The target is a DUF2283 domain-containing protein from Chloroflexota: MAFDAGQGHREEFGRERLQVKIYWQEIRRGQRLVMDADDHEEEIGGVRLNKGVYDAFAKTFGYDPGRAVKGIATLEQAKEFVESLRPWELFEGTQDLTVEEEVRSEPT

The starting binder was an antibody Fv: VH: EVQLVQSGAEVKKPGSSVKVSCKASGGDFDELAISWVRQAPGQGLEWMGVIIHLFDIINYAQKFQGRVTITADESTSTAYMELSSLRSEDTAVYYCARTDLAEGKSGFLYWGQGTLVTVSS VL: NFMLTQPHSVSESPGKTVTISCTRSSGSIGRGYVQWYQQRPGSAPTTVIYENNKRASGVPDRFSGSIDSSSNSASLTISGLKTEDEADYYCQSYDVRKKTYVFGGGTKLTVL

The two are predicted to dock like this:
């Protein structure tokens, strides 16, 4: 058996694998990028419509507390800017994660 | 040129509130993170909180949570810090400092001149 | 939050070199950029080093910053000390998870 139940079993007591999801969520003036770790949400970036163009913000290593750009022509370009900064990588265990393709509806 | 200009010194009684202003010039106010940092006499620097007005992000140091309110007025390019329930320990110089989010440089590259707040009976 | 620990004071003669340490108490020093600020008596702080090792505009090249992962610390090194370097020096980093800035306790540099 490749699985070592004795070591893995004892080591896993009191530990749980954290389920981490990364998704865009609709909001009144745009979208927010959410990292949800076991029902604990962290907003790690966002885009907002302002006077016909989009402003974008993302948490990034090296640009404390983050980086922002104003005046992006389209929503998709603004989202691409945020995702290019990979803000989820500021947190451990997230480097292989990808953003969900489906945008989630506005919270009630 | 880039400047942060703060309001003048204040003398306050215990239990009152103080509101310090920080007017930013040079650059786009929406692209700034404005932090507030205080320094009691003979002591070190103590971060109080930050505002990123563009995204309505406001974070406070735990020590000041519940007593500090940081706001901004984009139309005047001015940030404000209000500290309530003042005590003698709140006697300090209060600085604002900025990070330019669009330049991608970390840290507080520009500082205001400081505002002395004295809390005495 | 983590803490940043600096020596309370250091002193050295003009023309010599001094190093001021900044040790992070938990988590890696490399997980956040370290800044260094200089503060002369009666004045606001000014930035001397940002992003671990980059000099702010107008700062002489005798100021340098570095990171050492083995000691979990940052260092400010000032060579060719001048009497005008006499000041308080603070290190600072940012904790992205807690959304807080952390300052070191400060180091008084005396140039004898």
């Amino acid at each position: 058996m490749a699985f070592d139940a004795g070591q893995g079993h004892r080591e896993e007591f009191g530990r749980e694998r954290l389920q981490v999801k990364i998704y865009w969520q609709e909001i009144r003036r745009g979208q927010r990028l959410v990292m949800d770790a076991d029902d604990h949400e962290e907003e790690i970036g966002g885009v907002r419509l302002n006077k016909g163009v989009y402003d974008a913000f993302a948490k990034t290593f090296g640009y404390d507390p983050g980086r922002a750009v104003k005046g992006i022509a389209t929503l998709e370009q603004a989202k691409e800017f945020v995702e290019s900064l990979r803000p989820w990588e500021l947190f451990e265990g997230t480097q292989d994660l990808t953003v969900e393709e489906e945008v989630r509806s506005e919270p009630t | 040129e880039v400047q942060l200009v703060q309001s003048g010194a204040e003398v306050k009684k215990p239990g009152s509130s103080v509101k310090v202003s920080c007017k930013a010039s040079g650059g786009d106010f929406d692209e700034l993170a404005i932090s507030w940092v205080r320094q009691a006499p003979g002591q070190g620097l103590e971060w109080m909180g930050v505002i990123i007005h563009l995204f309505d992000i406001i974070n406070y140091a735990q020590k000041f949570q519940g007593r500090v309110t940081i706001t901004a007025d984009e139309s005047t390019s001015t940030a404000y810090m209000e500290l309530s329930s003042l005590r003698s320990e709140d006697t300090a110089v209060y600085y604002c400092a900025r990070t330019d989010l669009a330049e991608g440089k970390s840290g507080f590259l520009y500082w205001g001149q400081g505002t002395l707040v004295t809390v005495s009976s | 939050n983590f803490m940043l620990t600096q020596p309370h004071s250091v002193s050295e003669s003009p023309g010599k070199t001094v190093t001021i340490s900044c040790t992070r108490s938990s988590g890696s020093i490399g997980r956040g950029y370290v800044q260094w600020y200089q503060q002369r008596p009666g004045s606001a702080p000014t930035t001397v080093i940002y992003e671990n090792n980059k000099r702010a505009s107008g700062v002489p090249d005798r100021f340098s910053g570095s990171i050492d992962s083995s000691s979990n610390s940052a260092s400010l090194t000032i060579s060719g000390l001048k009497t005008e370097d006499e000041a308080d020096y603070y290190c600072q980093s940012y904790d992205v998870r807690k959304k807080t800035y952390v300052f070191g306790g400060g180091t008084k540099l005396t140039v004898l």

Binder residues carry H: or L: for the heavy or light chain, numbered sequentially along each, and target residues have no prefix. Every verdict on binding here comes from a computed assessment of a predicted structure, with nothing measured.

The site centered on a target loop running from K59 to G66 and the strands beside it. The heavy chain set hydrophobic side chains against F57 and P65, and paired acidic ones with R48 and K70. The light chain covered F61, G62 and D64 with tyrosines and reached out to E42 and the helical L90.

Round 1 tried L:G32S, and predicted binding was essentially unchanged. This CDR-L1 glycine only grazed F61, and serine did the same. A small hydroxyl side chain apparently fit there without finding anything useful to do. The starting design remained the running best.

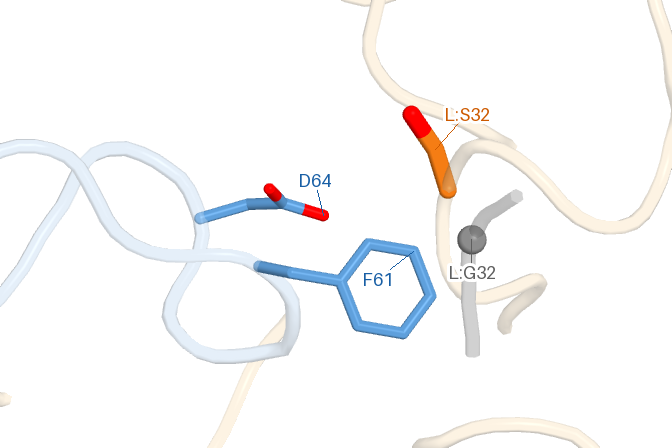
L:G32S near target F61 and D64, with the old residue in gray, the new one in orange and the target's residues in blue. Here and below, any dashes link polar atoms that lie close in one sampled model; the discussion ignores those that don't recur across predictions.

Round 2 made H:I57Y+H:L101D, a far poorer predicted binder. H:I57 in CDR-H2 had rested on F57, while H:L101 in CDR-H3 had lain against P65, R67 and A68, sharing a backbone hydrogen bond with A68. The variant could not be placed reliably on the target and was dropped. Burying a charge where leucine had packed is a plausible cause, but the bulkier tyrosine could also have contributed.

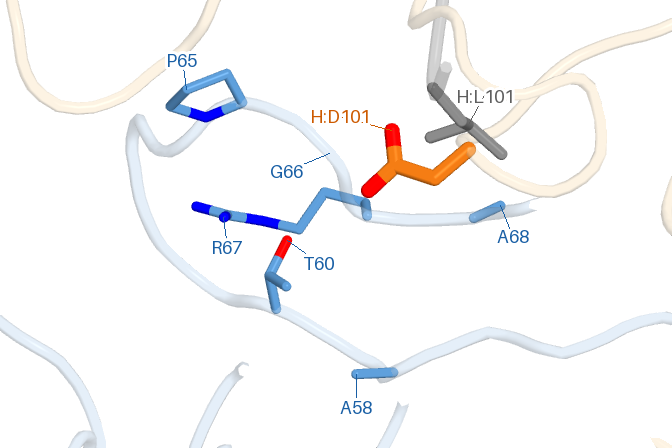
H:L101D with target P65, G66, R67 and A68.

In round 3, H:E31Y+H:L54Q+L:G32M was computed to be neutral. H:E31 in CDR-H1 had touched K70; tyrosine added A68 and a hydrogen bond to D55. H:Q54 exchanged leucine's packing on D55 for a hydrogen bond, and its backbone bonded to R29. L:M32 reached G62 and D64. However, the binder shifted, gaining some other contacts while H:D30 lost its salt bridge to K70 and H:I52 left F57. Gains and losses may have cancelled, and the edits were not kept.

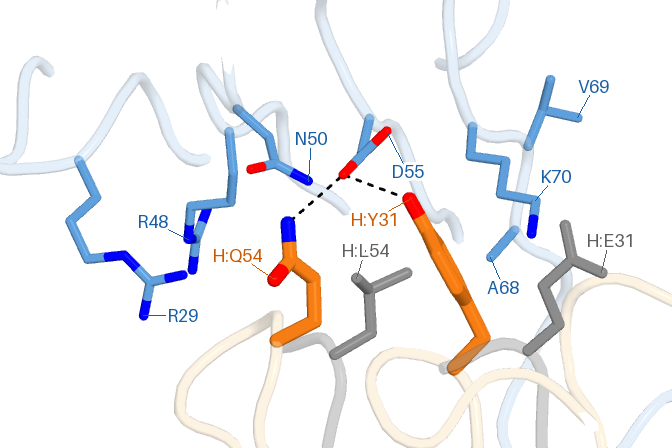
H:L54Q and H:E31Y among target R29, D55, A68 and K70.

With H:D28G+H:G104N+L:R31P in round 4, predicted binding was weaker. H:N104 gained contact with R67, and L:P31 settled against F61 with a backbone hydrogen bond to G62. But glycine removed the salt bridge from H:D28 to K70, and packing disappeared between H:D30 and K70, H:I52 and F57, and H:L101 and A68. The looser heavy-chain fit probably outweighed the additions, though no single edit can be blamed. The running best stood.

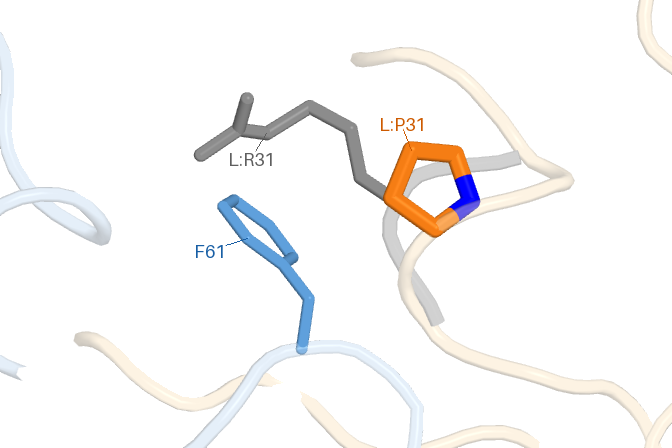
L:R31P beside target F61, with the old binder laid onto the new pose.

Round 5 tested L:Y94K alone, which was predicted to be severely damaging. This CDR-L3 tyrosine had lain across D64 and P65. Lysine might seem a natural partner for the acidic D64, yet the variant gave no trustworthy binding arrangement and was discarded. With its neighbors unchanged, a thin, flexible side chain presumably could not replace the packing that the ring supplied.

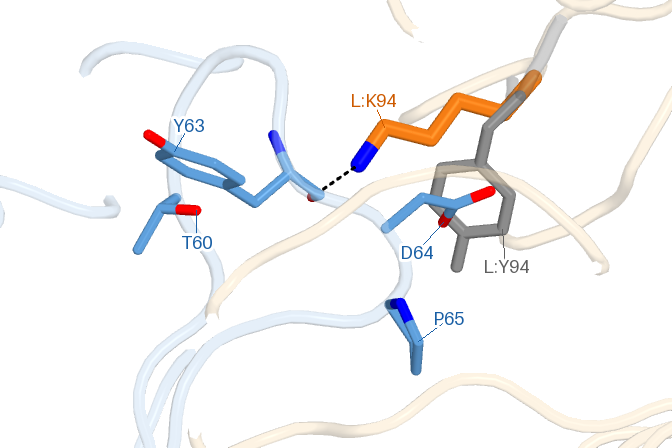
L:Y94K with target T60, Y63, D64 and P65.

Round 6 brought H:E31L, and predicted binding was stronger. Glutamate had leaned on K70 without forming a salt bridge. Leucine kept that contact and added A68, while H:L101 picked up G66. Alanine's methyl group and the hydrocarbon stem of lysine offer a nonpolar surface, which likely suited leucine better than a carboxylate that is costly to remove from water. This design became the running best.

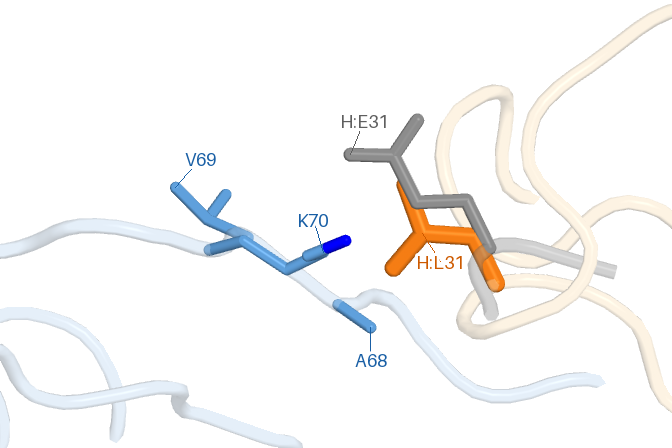
H:E31L beside target A68, V69 and K70.

Round 7, H:D28T+H:L31E, was computed to be unfavorable. Restoring glutamate gave up the A68 contact, and H:L101 let go of G66. Threonine, meanwhile, kept neither the packing nor the salt bridge that H:D28 had made with K70. Undoing the previous gain could explain the decline by itself, so the cost of H:D28T was uncertain. H:D28 and H:L31 stayed.

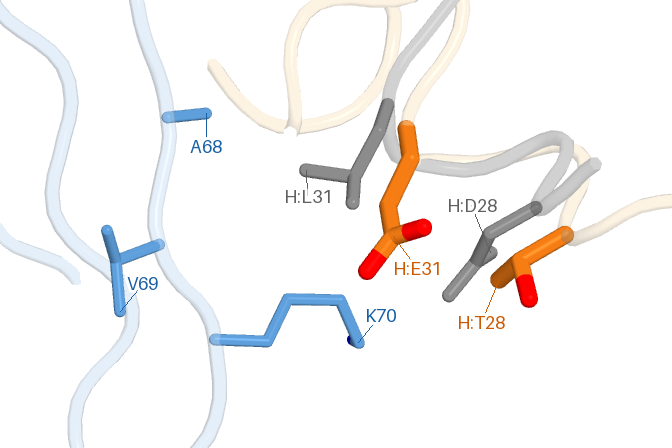
H:L31E and H:D28T near target A68, V69 and K70.

Round 8 combined H:L31F+L:Y101V and produced a poorer predicted binder. Phenylalanine retained A68 and K70 and spread onto D55 and V69, although H:D30 lost its packing against K70. In CDR-L3, L:Y101 had both pressed against D64 and hydrogen-bonded to it, whereas the short, nonpolar valine made no lasting contact. That loss seems the likelier cause, but the edits were not tested apart. Neither was kept.

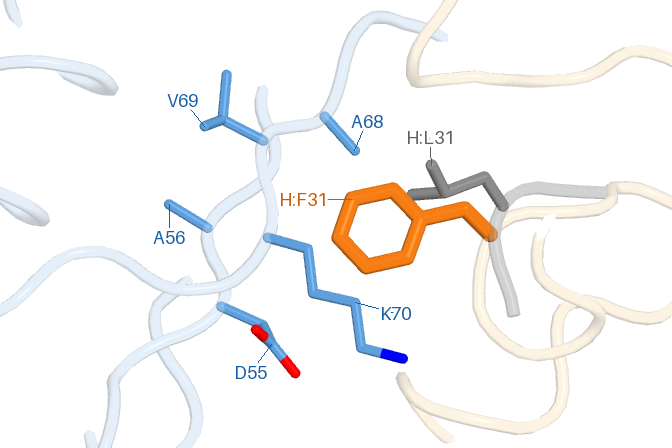
H:L31F with target D55, A68, V69 and K70.

For H:F55M+L:Y33S+L:D95Y in round 9, predicted binding was weaker. The H:F55 ring in CDR-H2 had spanned R48, D55, A56 and F57. Methionine held R48 and F57 and touched G46, but left D55 and A56. L:S33 traded tyrosine's contact with F61 for a hydrogen bond to D64, and neither L:D95 nor L:Y95 engaged the target. Removing two broad aromatic surfaces may have cost more than the replacements returned, and the set was rejected.

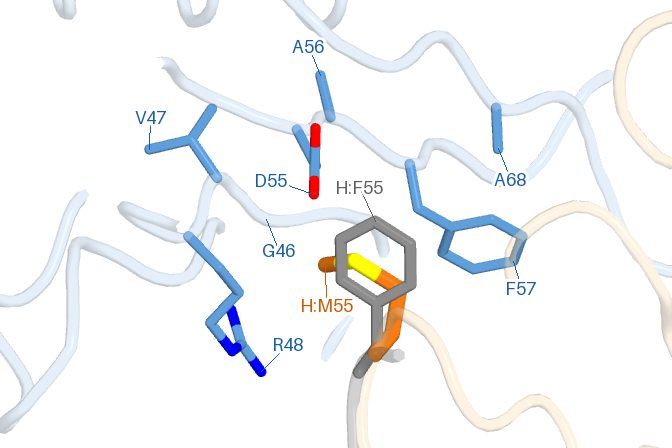
H:F55M among target G46, R48, D55, A56 and F57.

Round 10's edit, H:S106A, was predicted to be tolerated. In the running best, this CDR-H3 serine touched D64 and hydrogen-bonded to its backbone, while alanine merely skimmed G62 and D64. The bond seems to have been worth little, perhaps because water can satisfy the same groups. Serine was retained.

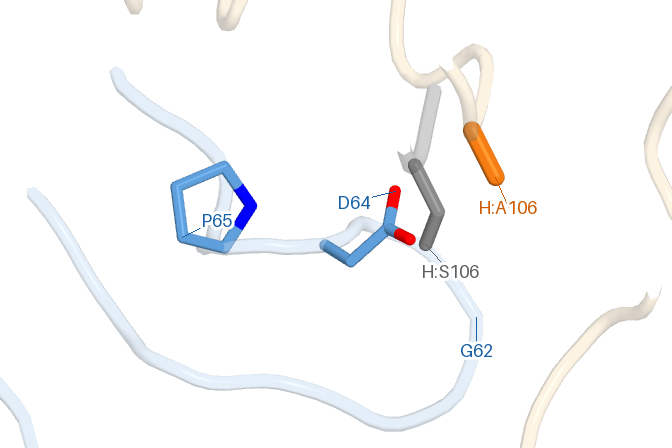
H:S106A near target G62, D64 and P65.

L:G27A, in round 11, left predicted binding about where it was. Neither residue made persistent contact with the target from this part of CDR-L1, so the extra methyl group probably had nothing to act on. The running best did not change.

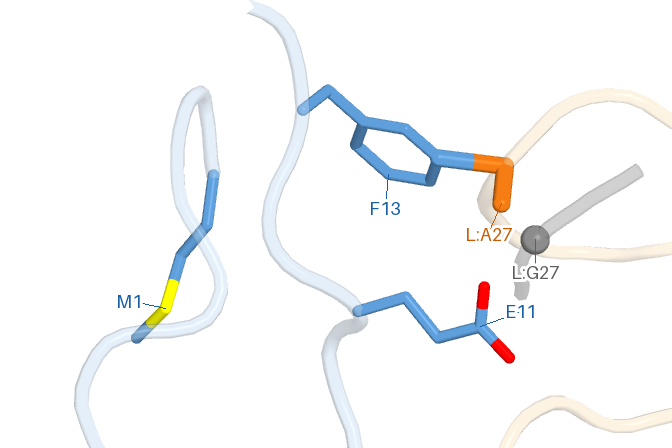
L:G27A with target M1, E11 and F13.

Round 12 paired H:D28T+L:G32R, and the result was a comparable predicted binder. Threonine touched K70 this time but could not form aspartate's salt bridge. On the light chain, arginine reached much farther than glycine, lying against F61, bonding to the T60 backbone and pairing with D64. One salt bridge may have compensated for the other, or both may have mattered little. The pair was not carried forward.

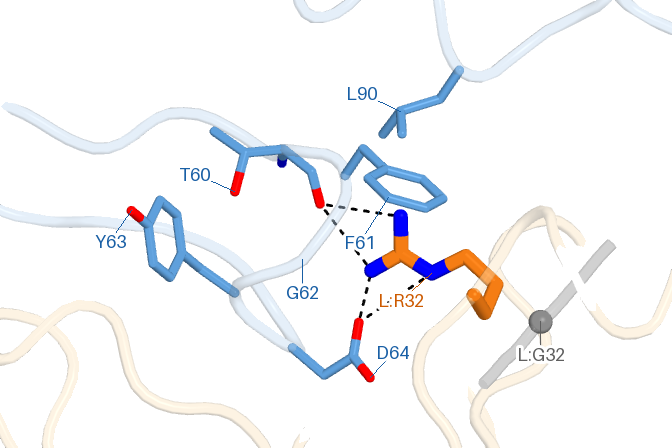
L:G32R beside target T60, F61 and D64.

In round 13, H:I52M+L:G30T was computed to be favorable. H:I52 in CDR-H2 had been touching only F57 in the running best, whereas the longer, more flexible methionine spanned F57 and P65. The salt bridge from H:D56 to R48, present at the start, also returned. L:T30 just brushed F61, as glycine had. The contacts point toward better hydrophobic filling by methionine, though its effect was not isolated. Both edits entered the running best.

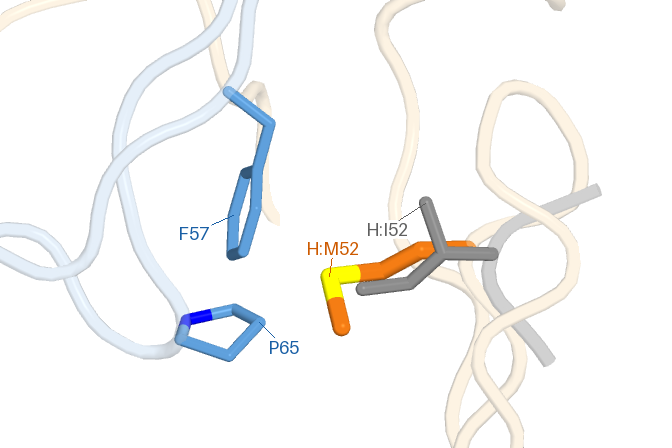
H:I52M with target F57 and P65.

Round 14 tried H:S106G, with no appreciable change in predicted binding. By now the serine made only glancing contact with G62 and D64, and glycine kept a faint touch on G62. Together with the alanine result, this suggested that the side chain contributed little. The edit was set aside.

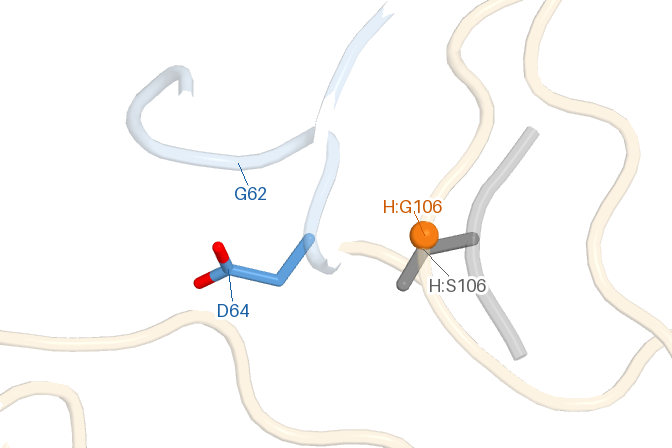
H:S106G near target G62 and D64.

Round 15 introduced H:T99Y+L:Y94R+L:K99R, which was predicted to be tolerated. L:R94 gave up tyrosine's contact with P65 but packed against Y63 and D64, formed a salt bridge with D64 and bonded to the backbones of T60, F61 and Y63. H:Y99 turned a marginal contact with D64 into packing and a hydrogen bond to its backbone. Against that, L:R99 lost lysine's salt bridge to E42, and H:A33 and H:L101 came away from P65.

The contrast with L:Y94K is instructive. Arginine's flat, branched tip can bond in several directions, which may let it substitute where lysine could not, though the accompanying edits may also have compensated. With no net gain, the running best stood.

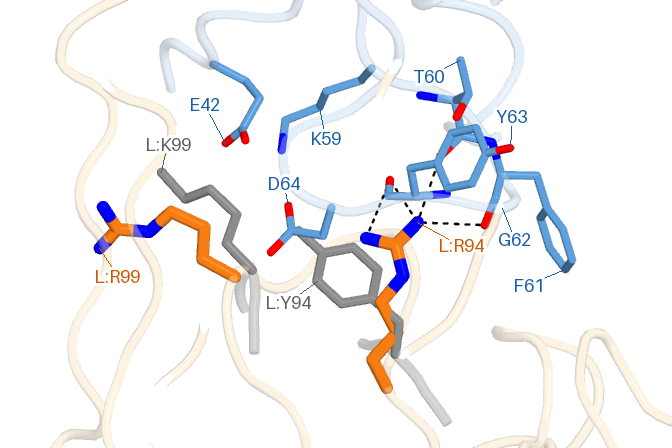
L:Y94R and L:K99R with target E42 and the loop from K59 to D64.

Round 16 made L:G32S+L:V96Y+L:R97S, a better predicted binder. L:V96 in CDR-L3 had touched L90 and F91. Tyrosine kept L90 and hydrogen-bonded to the backbones of T60, G62 and Y63, while its own backbone bonded to K59. L:S97 lay against F91, where arginine had contacted F3. L:S32 still only grazed F61 and had been neutral alone, so the gain probably came from CDR-L3, with tyrosine's combination of ring and hydroxyl the most visible explanation. All three edits were kept.

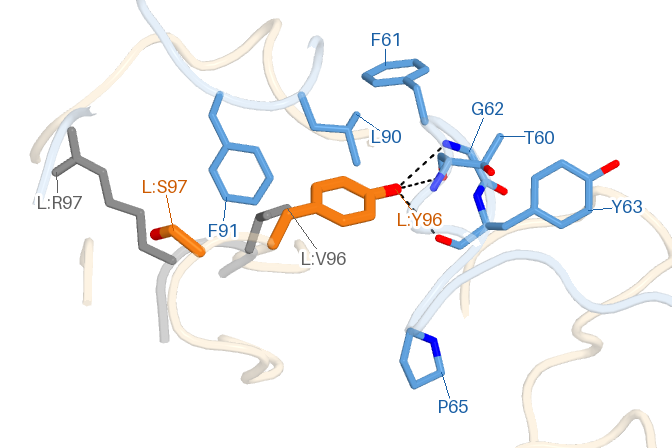
L:V96Y and L:R97S among target T60, G62, Y63, L90 and F91.

The best design overall carried H:E31L+H:I52M+L:G30T+L:G32S+L:V96Y+L:R97S. Its interface was modelled with confidence, and its predicted binding was far stronger than the starting design's.

Its sequence was: VH: EVQLVQSGAEVKKPGSSVKVSCKASGGDFDLLAISWVRQAPGQGLEWMGVIMHLFDIINYAQKFQGRVTITADESTSTAYMELSSLRSEDTAVYYCARTDLAEGKSGFLYWGQGTLVTVSS VL: NFMLTQPHSVSESPGKTVTISCTRSSGSITRSYVQWYQQRPGSAPTTVIYENNKRASGVPDRFSGSIDSSSNSASLTISGLKTEDEADYYCQSYDYSKKTYVFGGGTKLTVL

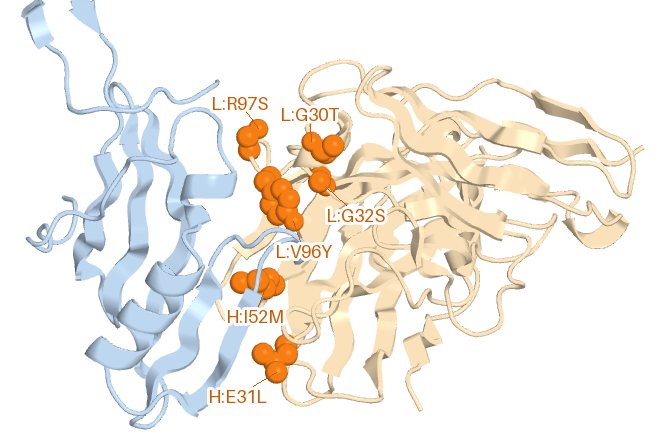
The whole final complex, with the target in pale blue, the binder in pale orange and side chains that differ from the start as orange spheres.

On the target's strands and around P65, the predictions favor hydrophobic coverage from the heavy chain: H:L31 against A68 and K70, H:M52, H:F55 and H:I57 around F57, H:A33 on P65, and H:L101 packed and backbone-bonded to A68. The acidic H:D28 and H:D30 complement the charge of K70. Of the retained edits, only H:E31L showed a predicted benefit on its own.

Along the K59 to G66 loop, they favor large side chains that can both pack and hydrogen-bond: L:Y33 on F61, L:Y94 and L:Y101 at D64, and L:Y96 between the loop backbone and L90. There appears to be more freedom at H:106, L:27 and L:32.

The clearest things to avoid are a lone lysine substitution at L:94 and the pair H:I57Y+H:L101D. Shrinking the aromatics at H:55, L:33 or L:101 also accompanied weaker predicted binding, though always alongside other edits. Overall, the predictions favor extending the interface while leaving its existing packing largely intact.